Recognition of a bacterial DUF3892 domain by a nanobody

The target was a bacterial DUF3892 domain-containing protein, possibly a single domain of it: MTVRIYQVHMEGGEEHEHIAEVAWVNVADPNEKGTSSRSGMVQWLEEAPSHRAIVSDGMSSVEVGVVNATPKYLRTHADGKWTNNLLALPRY

The starting design was a 120-residue nanobody, numbered sequentially along its chain: QVKLQQSGGGLVQPGGSLRLSCAASESFSGTVSRGWYRQAPGNQRELVATIRSDGSTNYADSVKGRFTISRDNAKNTVYLQMNNLEPGDTAVYYCNLRQRKYGGLYRDYWGQGTQVTVSS

This is the structural model for those sequences.
């Protein structure tokens, strides 16, 4: 199952570790939408390799990964490098 | 398929009352909350009220004391009683059902929307 993250909720700052919640949509079913806390998305991504999250503008996409920190947090990556696509998303 | 069916709403004078209803098509397992949101033209959708599965409620500051969320679990229905309505309450009102799904993810269901207009 792949979800697209399309909005973020920030708490306590403007860096990746301050993403507290994300809004997601199932890429295979646009009617299946919801939210997740940071820890909930981390847990879901780590449960199975088939669980994937992306950020997309409709023309290209980048994968969302888990940064191994304390606590773990979300960040996009491409070509073996971390990227900032989550911070570019609309806030809610 | 319609999962949440809304009813109620309409045109009312300031100080008036309306009751909105939202019936779910079934008893969704893993339901964590039901709620009401509203959206006025040009604005973001905002939270109005929620009721969690344990019966606890939460309200936006702008509606506290005037609006009451309630539920009838036998009918899979939530209600929003809106009293002492003001022009600023004019919006499309959407009901929400939030379901715990896929471990750490919540799925949201939305009703079709109901127009509430408060005008003299």
């Amino acid at each position: 199952m792949t979800v697209r993250i399309y909005q973020v909720h920030m708490e306590g700052g403007e860096e990746h570790e301050h993403i507290a919640e994300v809004a997601w949509v199932n890429v295979a079913d646009p009617n299946e939408k919801g939210t997740s806390s940071r820890s909930g998305m981390v847990q879901w991504l780590e449960e199975a390799p088939s669980h994937r999250a992306i950020v997309s503008d409709g023309m290209s996409s980048v994968e969302v990964g888990v940064v191994n920190a304390t606590p773990k947090y979300l960040r996009t990556h491409a070509d073996g490098k971390w990227t900032n696509n989550l911070l570019a998303l609309p806030r809610y | 398929q319609v999962k949440l069916q809304q009813s109620g709403g309409g045109l009312v004078q300031p100080g008036g009352s309306l009751r909105l209803s939202c019936a779910a098509s079934e008893s969704f397992s893993g339901t964590v909350s039901r709620g009401w949101y509203r959206q006025a033209p040009g604005n973001q959708r905002e939270l109005v009220a929620t009721i969690r599965s344990d019966g606890s409620t939460n309200y936006a500051d702008s509606v506290k004391g005037r609006f009451t969320i309630s539920r009838d679990n036998a009918k899979n229905t939530v209600y929003l009683q809106m009293n002492n309505l003001e022009p600023g309450d004019t919006a499309v009102y959407y009901c929400n059902l939030r379901q715990r799904k896929y471990g750490g993810l919540y799925r949201d269901y939305w009703g079709q929307g109901t127009q509430v207009t408060v005008s003299s």

The target site comprised strand residues (Met1, Val3, Trp24, Asn26 and Lys33 to Ser36), a loop (Asn31, Glu32) and a helical face (Gly40, Met41, Gln43, Trp44, Glu47). The nanobody met it through CDR3, its third binding loop. All structures and effects on binding were computed predictions, not measurements.

Each variant was made from, and compared with, the working design, the best so far. Substitutions were always in the nanobody, in CDR3 unless noted, and the residues they contacted were the target's.

In p.Gly103Ser + p.Leu105Tyr + p.Tyr106Asn + p.Asp108Leu, Gly103 had grazed Gln43 and Glu47, and Leu105 had packed against Trp24, Met41 and Trp44. The Tyr106 backbone had hydrogen-bonded to Trp24 and Thr35, while Asp108 had paired its backbone with Lys33 and rested on Gly34. The variant underperformed badly in silico, with no reliable binding mode. A bulkier, more polar tyrosine may have fitted the leucine's hydrophobic patch poorly.

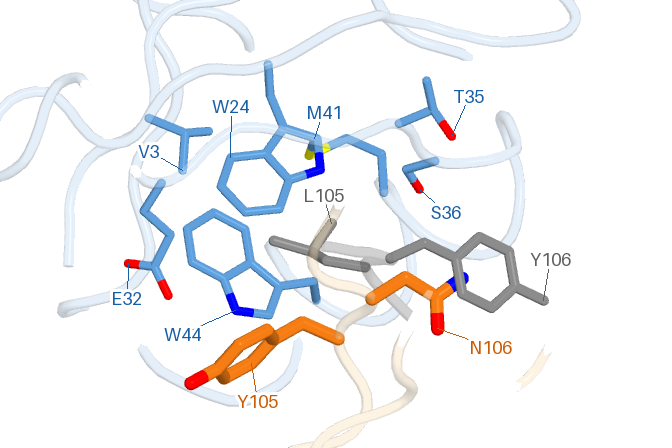
p.Leu105Tyr and p.Tyr106Asn near Trp24, Thr35, Met41 and Trp44, overlaid on the earlier pose, with old side chains gray, new ones orange and target residues blue. These views use one predicted model apiece and draw its polar contacts as dashes; some don't hold up in repeat predictions, and the text doesn't count them.

The pair p.Gly103Pro + p.Asp108Ile changed the same glycine near the helix and the aspartate over Gly34. It outperformed the starting design in silico and became the working design. Pro103 brushed Gly40, Gln43 and Trp44. Ile108 kept the Lys33 bond and packed on both Gly34 and Thr35, although Tyr106 lost its bond to Trp24. Proline may have stiffened the loop, and β-branched isoleucine suits strand-like pairing, but their contributions were not separated.

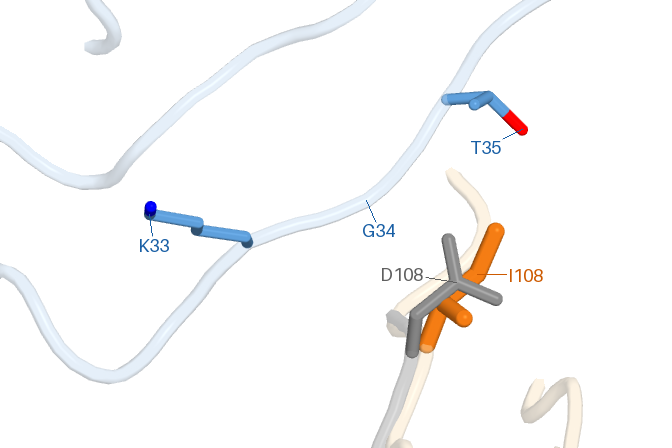
p.Asp108Ile beside Lys33, Gly34 and Thr35.

With p.Tyr102Trp + p.Arg107Ser, two partners of Glu32 changed. Tyr102 had hydrogen-bonded to it and packed on it, Met1 and Trp24. Arg107 had lain against it in a salt bridge and bonded to the Asn31 backbone. This variant underperformed severely in silico, and its placement was uncertain. Tryptophan lacks the tyrosine hydroxyl, and serine offers little packing surface, so either could have mattered.

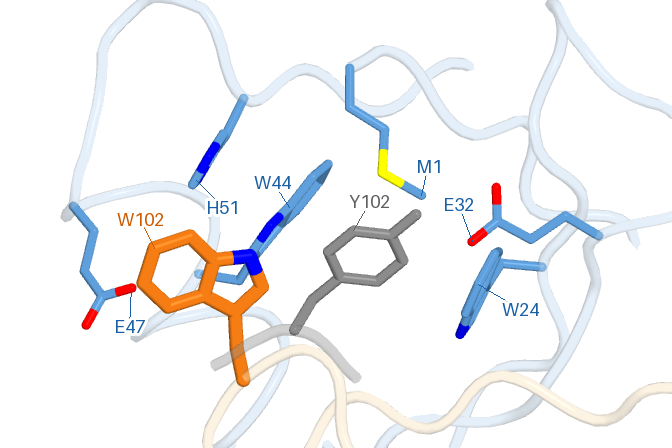
p.Tyr102Trp among Met1, Trp24, Glu32 and Trp44.

In p.Lys101Ser + p.Gly104Arg, the lysine had formed a salt bridge with Glu32, and the glycine backbone had bonded to Ser36. The result fell far short of the working design in silico, without a dependable pose. Serine cannot supply the charge, and arginine may have crowded the loop's close approach to the target.

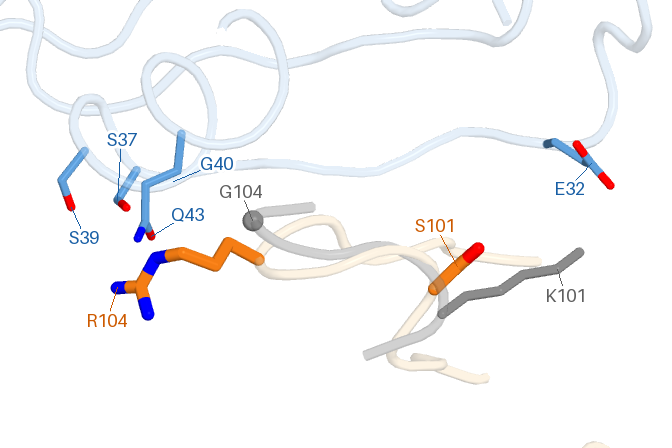
p.Gly104Arg and p.Lys101Ser with Glu32, Ser37, Gly40 and Gln43.

The set p.Tyr102Val + p.Pro103Ile + p.Gly104Ser + p.Tyr106Asp altered the ring beside Glu32, the proline at the helix, and the backbone partners of Ser36 and Thr35. It underperformed by a wide margin in silico. No convincing complex emerged, perhaps because the ring was gone or because replacing proline and glycine reshaped the loop.

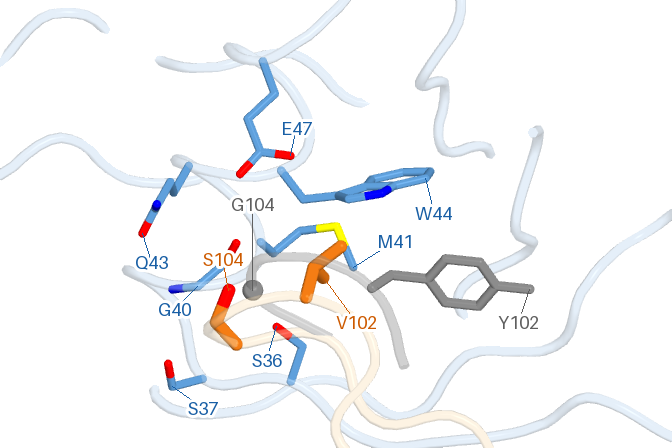
p.Gly104Ser and p.Tyr102Val near Ser36, Gly40, Met41 and Trp44.

In p.Tyr102His + p.Pro103Arg + p.Arg107Phe + p.Ile108Thr, Tyr102 and Arg107 had engaged Glu32, Pro103 had skimmed the helix, and Ile108 had covered Gly34 and Thr35. In silico it underperformed heavily and found no settled position. Changing the tyrosine and the isoleucine together may have weakened packing at both ends of the contact segment.

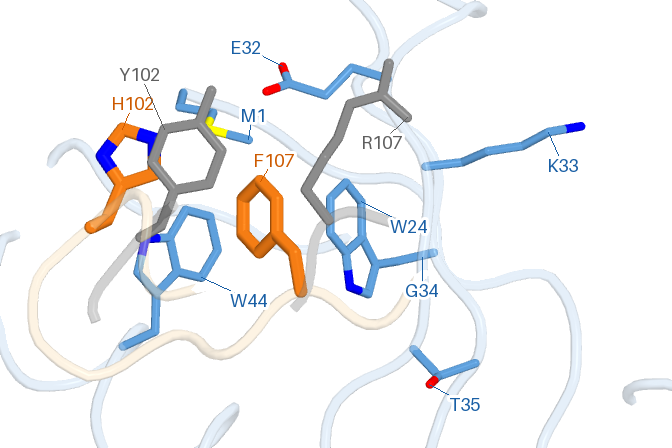
p.Arg107Phe and p.Tyr102His around Met1, Trp24, Glu32 and Gly34.

The substitutions p.Lys101Asn + p.Tyr102Lys + p.Pro103Val + p.Ile108Tyr replaced the lysine and tyrosine bonded to Glu32, the proline near Trp44 and the isoleucine on the strand. The variant ranked far below the working design in silico, with no trustworthy pose. A lysine one position along apparently could not compensate for the other changes.

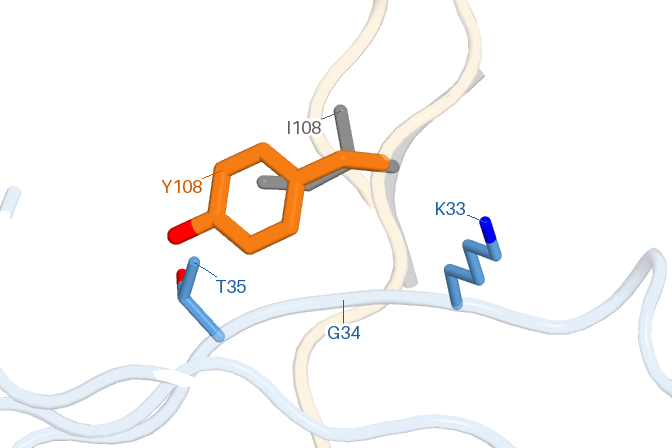
p.Ile108Tyr with Lys33, Gly34 and Thr35, overlaid on the earlier pose.

In p.Thr31Ile + p.Tyr106Ser, the nanobody's Thr31, in CDR1, had made no lasting contact, and Tyr106 had paired its backbone with Thr35. This variant underperformed in silico. Ser106 kept the pairing and Ile31 stayed off the target, so the contacts did not explain the decline.

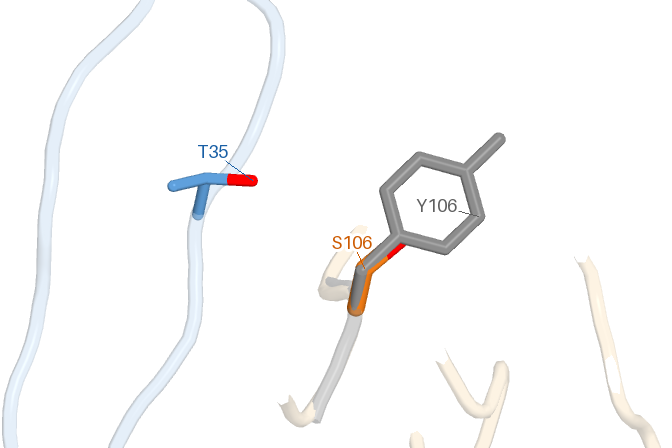
p.Tyr106Ser beside Thr35.

The combination p.Lys101Asn + p.Gly104Phe + p.Arg107Glu + p.Ile108Leu changed both salt-bridge partners of Glu32, the glycine at Ser36 and the isoleucine over Gly34 and Thr35. It underperformed drastically in silico and could not be placed with confidence. Bringing an acid toward Glu32 while removing the neighboring positive charges was plausibly repulsive.

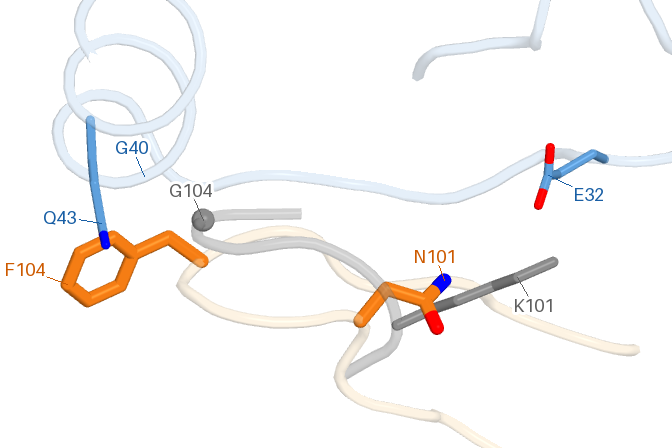
p.Gly104Phe and p.Lys101Asn with Glu32, Gly40 and Gln43, overlaid on the earlier pose.

In p.Phe28Val + p.Tyr106Gln, Phe28 of CDR1 had lacked a steady contact, while Tyr106 had held Thr35 through its backbone. The variant outperformed the working design in silico and replaced it. Gln106 made the same bond, and Val28 gained no partner. The contacts left the improvement unexplained, but the pairing evidently did not need an aromatic side chain.

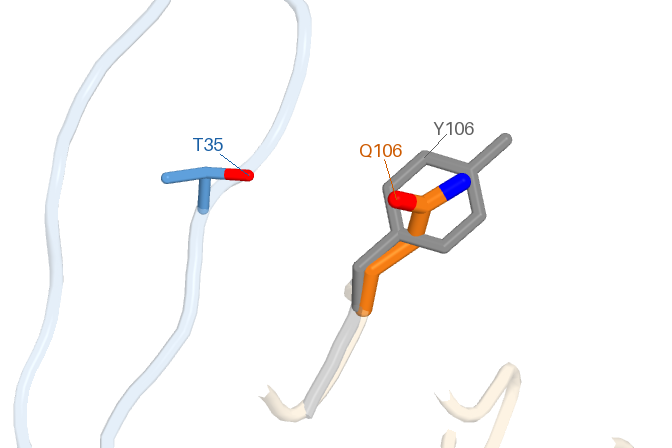
p.Tyr106Gln beside Thr35.

Both residues changed in p.Arg98Tyr + p.Gln106Thr had hydrogen-bonded to Thr35, Gln106 through its backbone. The pair underperformed in silico. Thr106 preserved the pairing and Arg107 gained packing on Trp24, but Tyr98 made no steady contact. Losing the long, flexible arginine as a hydrogen-bond donor was a possible cause.

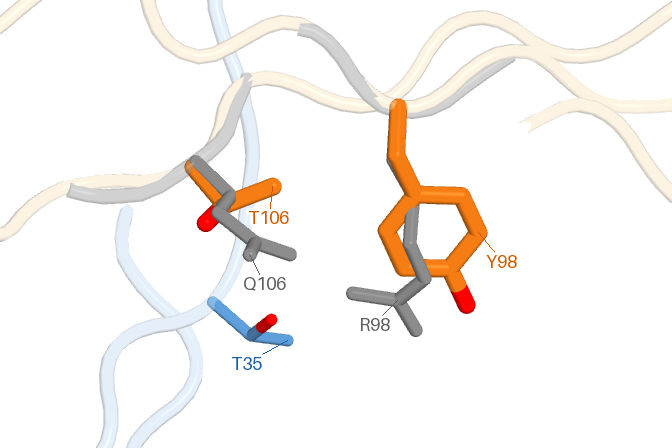
p.Gln106Thr and p.Arg98Tyr with Thr35.

In p.Tyr102His + p.Pro103Met + p.Leu105Gly + p.Ile108Leu, the old residues had lain against Met1, Trp24 and Glu32, the helix, the Trp24–Met41–Trp44 patch and the strand, respectively. The variant underperformed sharply in silico, leaving no credible pose. Among other losses, glycine would have left the hydrophobic patch uncovered.

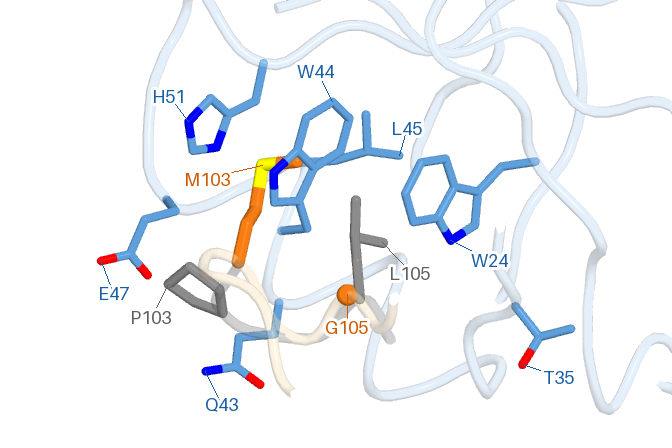
p.Pro103Met and p.Leu105Gly near Trp24, Gln43 and Trp44, overlaid on the earlier pose.

In p.Gly30Asn + p.Asp54Gly + p.Arg100Glu + p.Arg107Val, the first three positions, in CDR1, CDR2 and CDR3 respectively, had made no persistent contact. Arg107 had bonded to Asn31 and formed a salt bridge with Glu32. This variant outperformed the working design in silico and was carried forward. Val107 packed on Trp24 and Glu32, Tyr102 left Trp24, and the other new residues stayed off the target. The arginine's salt bridge was thus dispensable here. A compact, strand-favoring valine may have compensated, although the other substitutions could also have contributed.

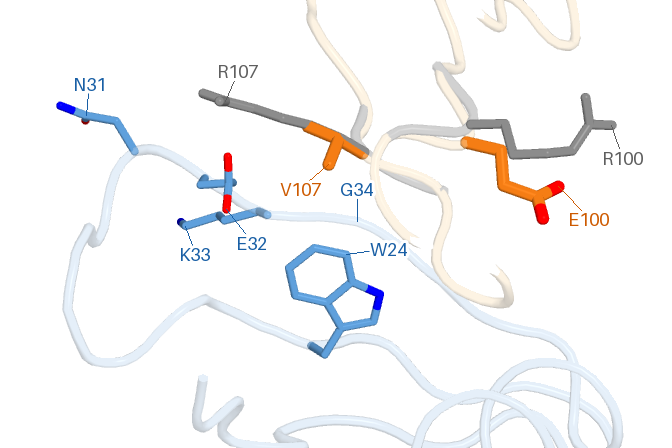
p.Arg107Val and p.Arg100Glu with Trp24, Asn31, Glu32 and Gly34.

The pair p.Leu105Phe + p.Ile108Val changed the leucine on Trp24, Met41 and Trp44 and the isoleucine on Gly34 and Thr35. It underperformed greatly in silico. Phe105 additionally reached Ser36 and Gly40, and the nanobody's Gln1 met Asp29. However, Val108 kept only its backbone bond, Arg98 released Thr35, and Tyr102 traded Met1 and its Glu32 hydrogen bond for Trp44 and His51. The larger ring or the shorter valine seemed to have shifted the loop, and the new contacts did not make up for it.

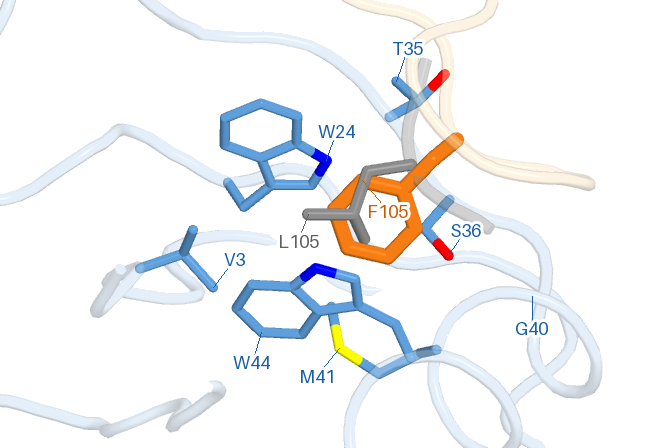
p.Leu105Phe among Trp24, Ser36, Gly40, Met41 and Trp44.

In p.Lys101His + p.Gln106Met, the lysine had paired with the charge of Glu32 and the glutamine with the backbone of Thr35. A large in silico deficit followed, with no well-defined complex. Histidine, shorter and mostly neutral, was probably a poor stand-in for lysine, though methionine could not be excluded as a cause.

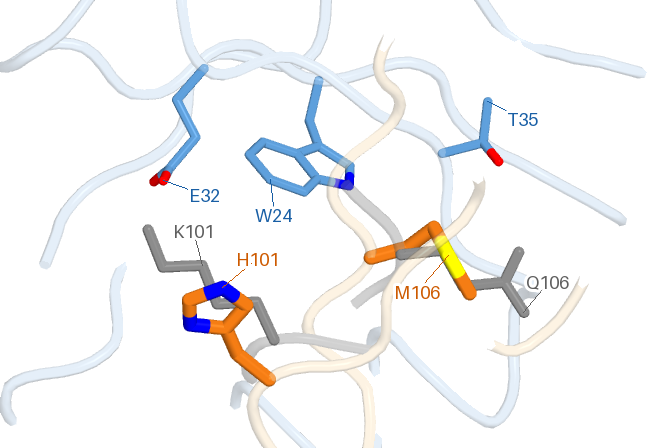
p.Gln106Met and p.Lys101His with Trp24, Glu32 and Thr35, overlaid on the earlier pose.

The variant p.Leu105Tyr + p.Gln106Arg altered the leucine between the target's tryptophans and the backbone partner of Thr35. It underperformed steeply in silico and had no reliable orientation. As with phenylalanine, an aromatic ring at 105 may have been too large.

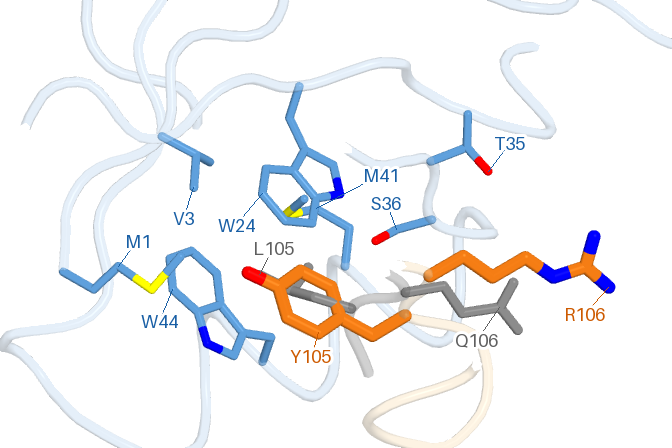
p.Leu105Tyr and p.Gln106Arg near Trp24, Thr35, Met41 and Trp44.

In p.Tyr102Gly + p.Ile108Val, the tyrosine had packed on Met1 and Glu32 and bonded to the latter, while the isoleucine had covered Gly34 and Thr35. In silico the variant lagged far behind, its pose unresolved. Removing the ring and trimming the isoleucine probably cost too much contact surface.

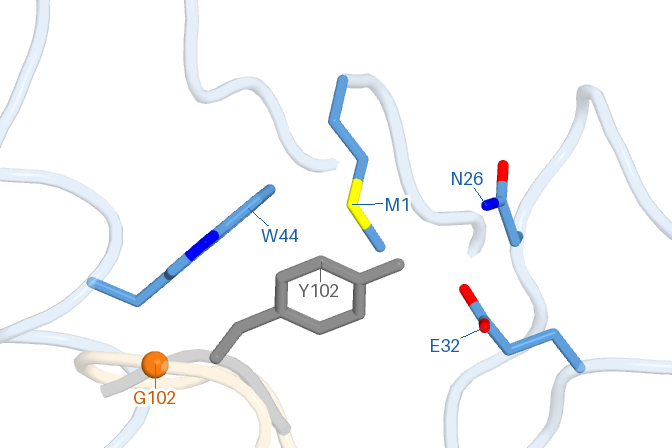
p.Tyr102Gly with Met1, Asn26, Glu32 and Trp44, overlaid on the earlier pose.

In p.Val107Phe + p.Ile108Val, Val107 had rested on Trp24 and Glu32, and Ile108 on Gly34 and Thr35. The variant underperformed by a large margin in silico. Phe107 and Leu105 both reached Met1, but Tyr102 lost Glu32, Leu105 lost Met41, and Val108 no longer packed on Thr35. Phenylalanine may have displaced the tyrosine, although valine at 108 accompanied a large decline wherever it was tried.

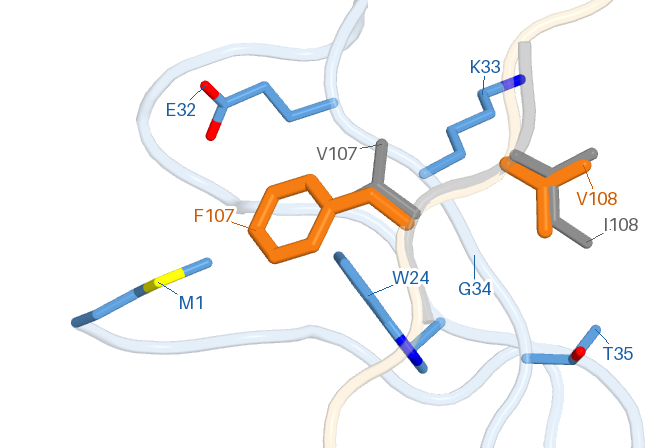
p.Val107Phe and p.Ile108Val with Met1, Trp24, Glu32, Gly34 and Thr35.

The best design overall carried p.Phe28Val + p.Gly30Asn + p.Asp54Gly + p.Arg100Glu + p.Gly103Pro + p.Tyr106Gln + p.Arg107Val + p.Asp108Ile. It far outperformed the starting design in silico, with a confidently predicted interface.

Its sequence was: QVKLQQSGGGLVQPGGSLRLSCAASESVSNTVSRGWYRQAPGNQRELVATIRSGGSTNYADSVKGRFTISRDNAKNTVYLQMNNLEPGDTAVYYCNLRQEKYPGLQVIYWGQGTQVTVSS

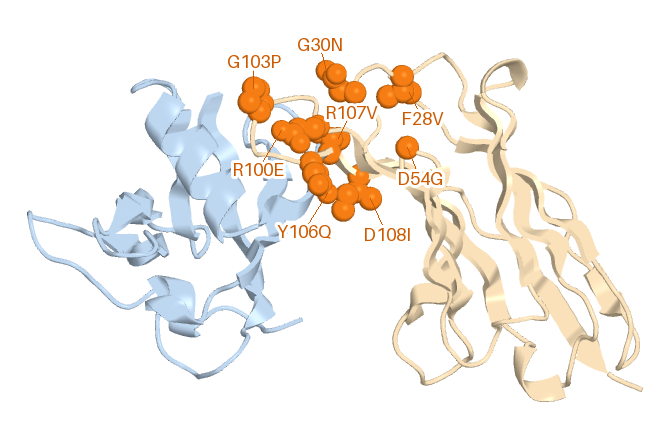
The final complex, with the target pale blue, the nanobody pale orange and side chains that differ from the start as orange spheres.

For this target, the predictions favored a CDR3 whose backbone bonded to Ser36, Thr35 and Lys33 through positions 104, 106 and 108. They favored lysine at 101 and tyrosine at 102 to engage Glu32, leucine at 105 for the Trp24–Met41–Trp44 patch, and arginine at 98 to reach Thr35. Proline at 103, glycine at 104 and glutamine at 106 accompanied the best result, as did compact, β-branched hydrophobic residues at 107 and 108: valine against Trp24 and Glu32, and isoleucine over Gly34 and Thr35.

The predictions disfavored replacing Lys101 or Tyr102, adding a side chain at 104, placing an aromatic ring or glycine at 105, and shortening Ile108. Every variant combined substitutions, so these preferences remained inferences, but extra bulk and new contacts were not predicted to help when the existing ones were disturbed.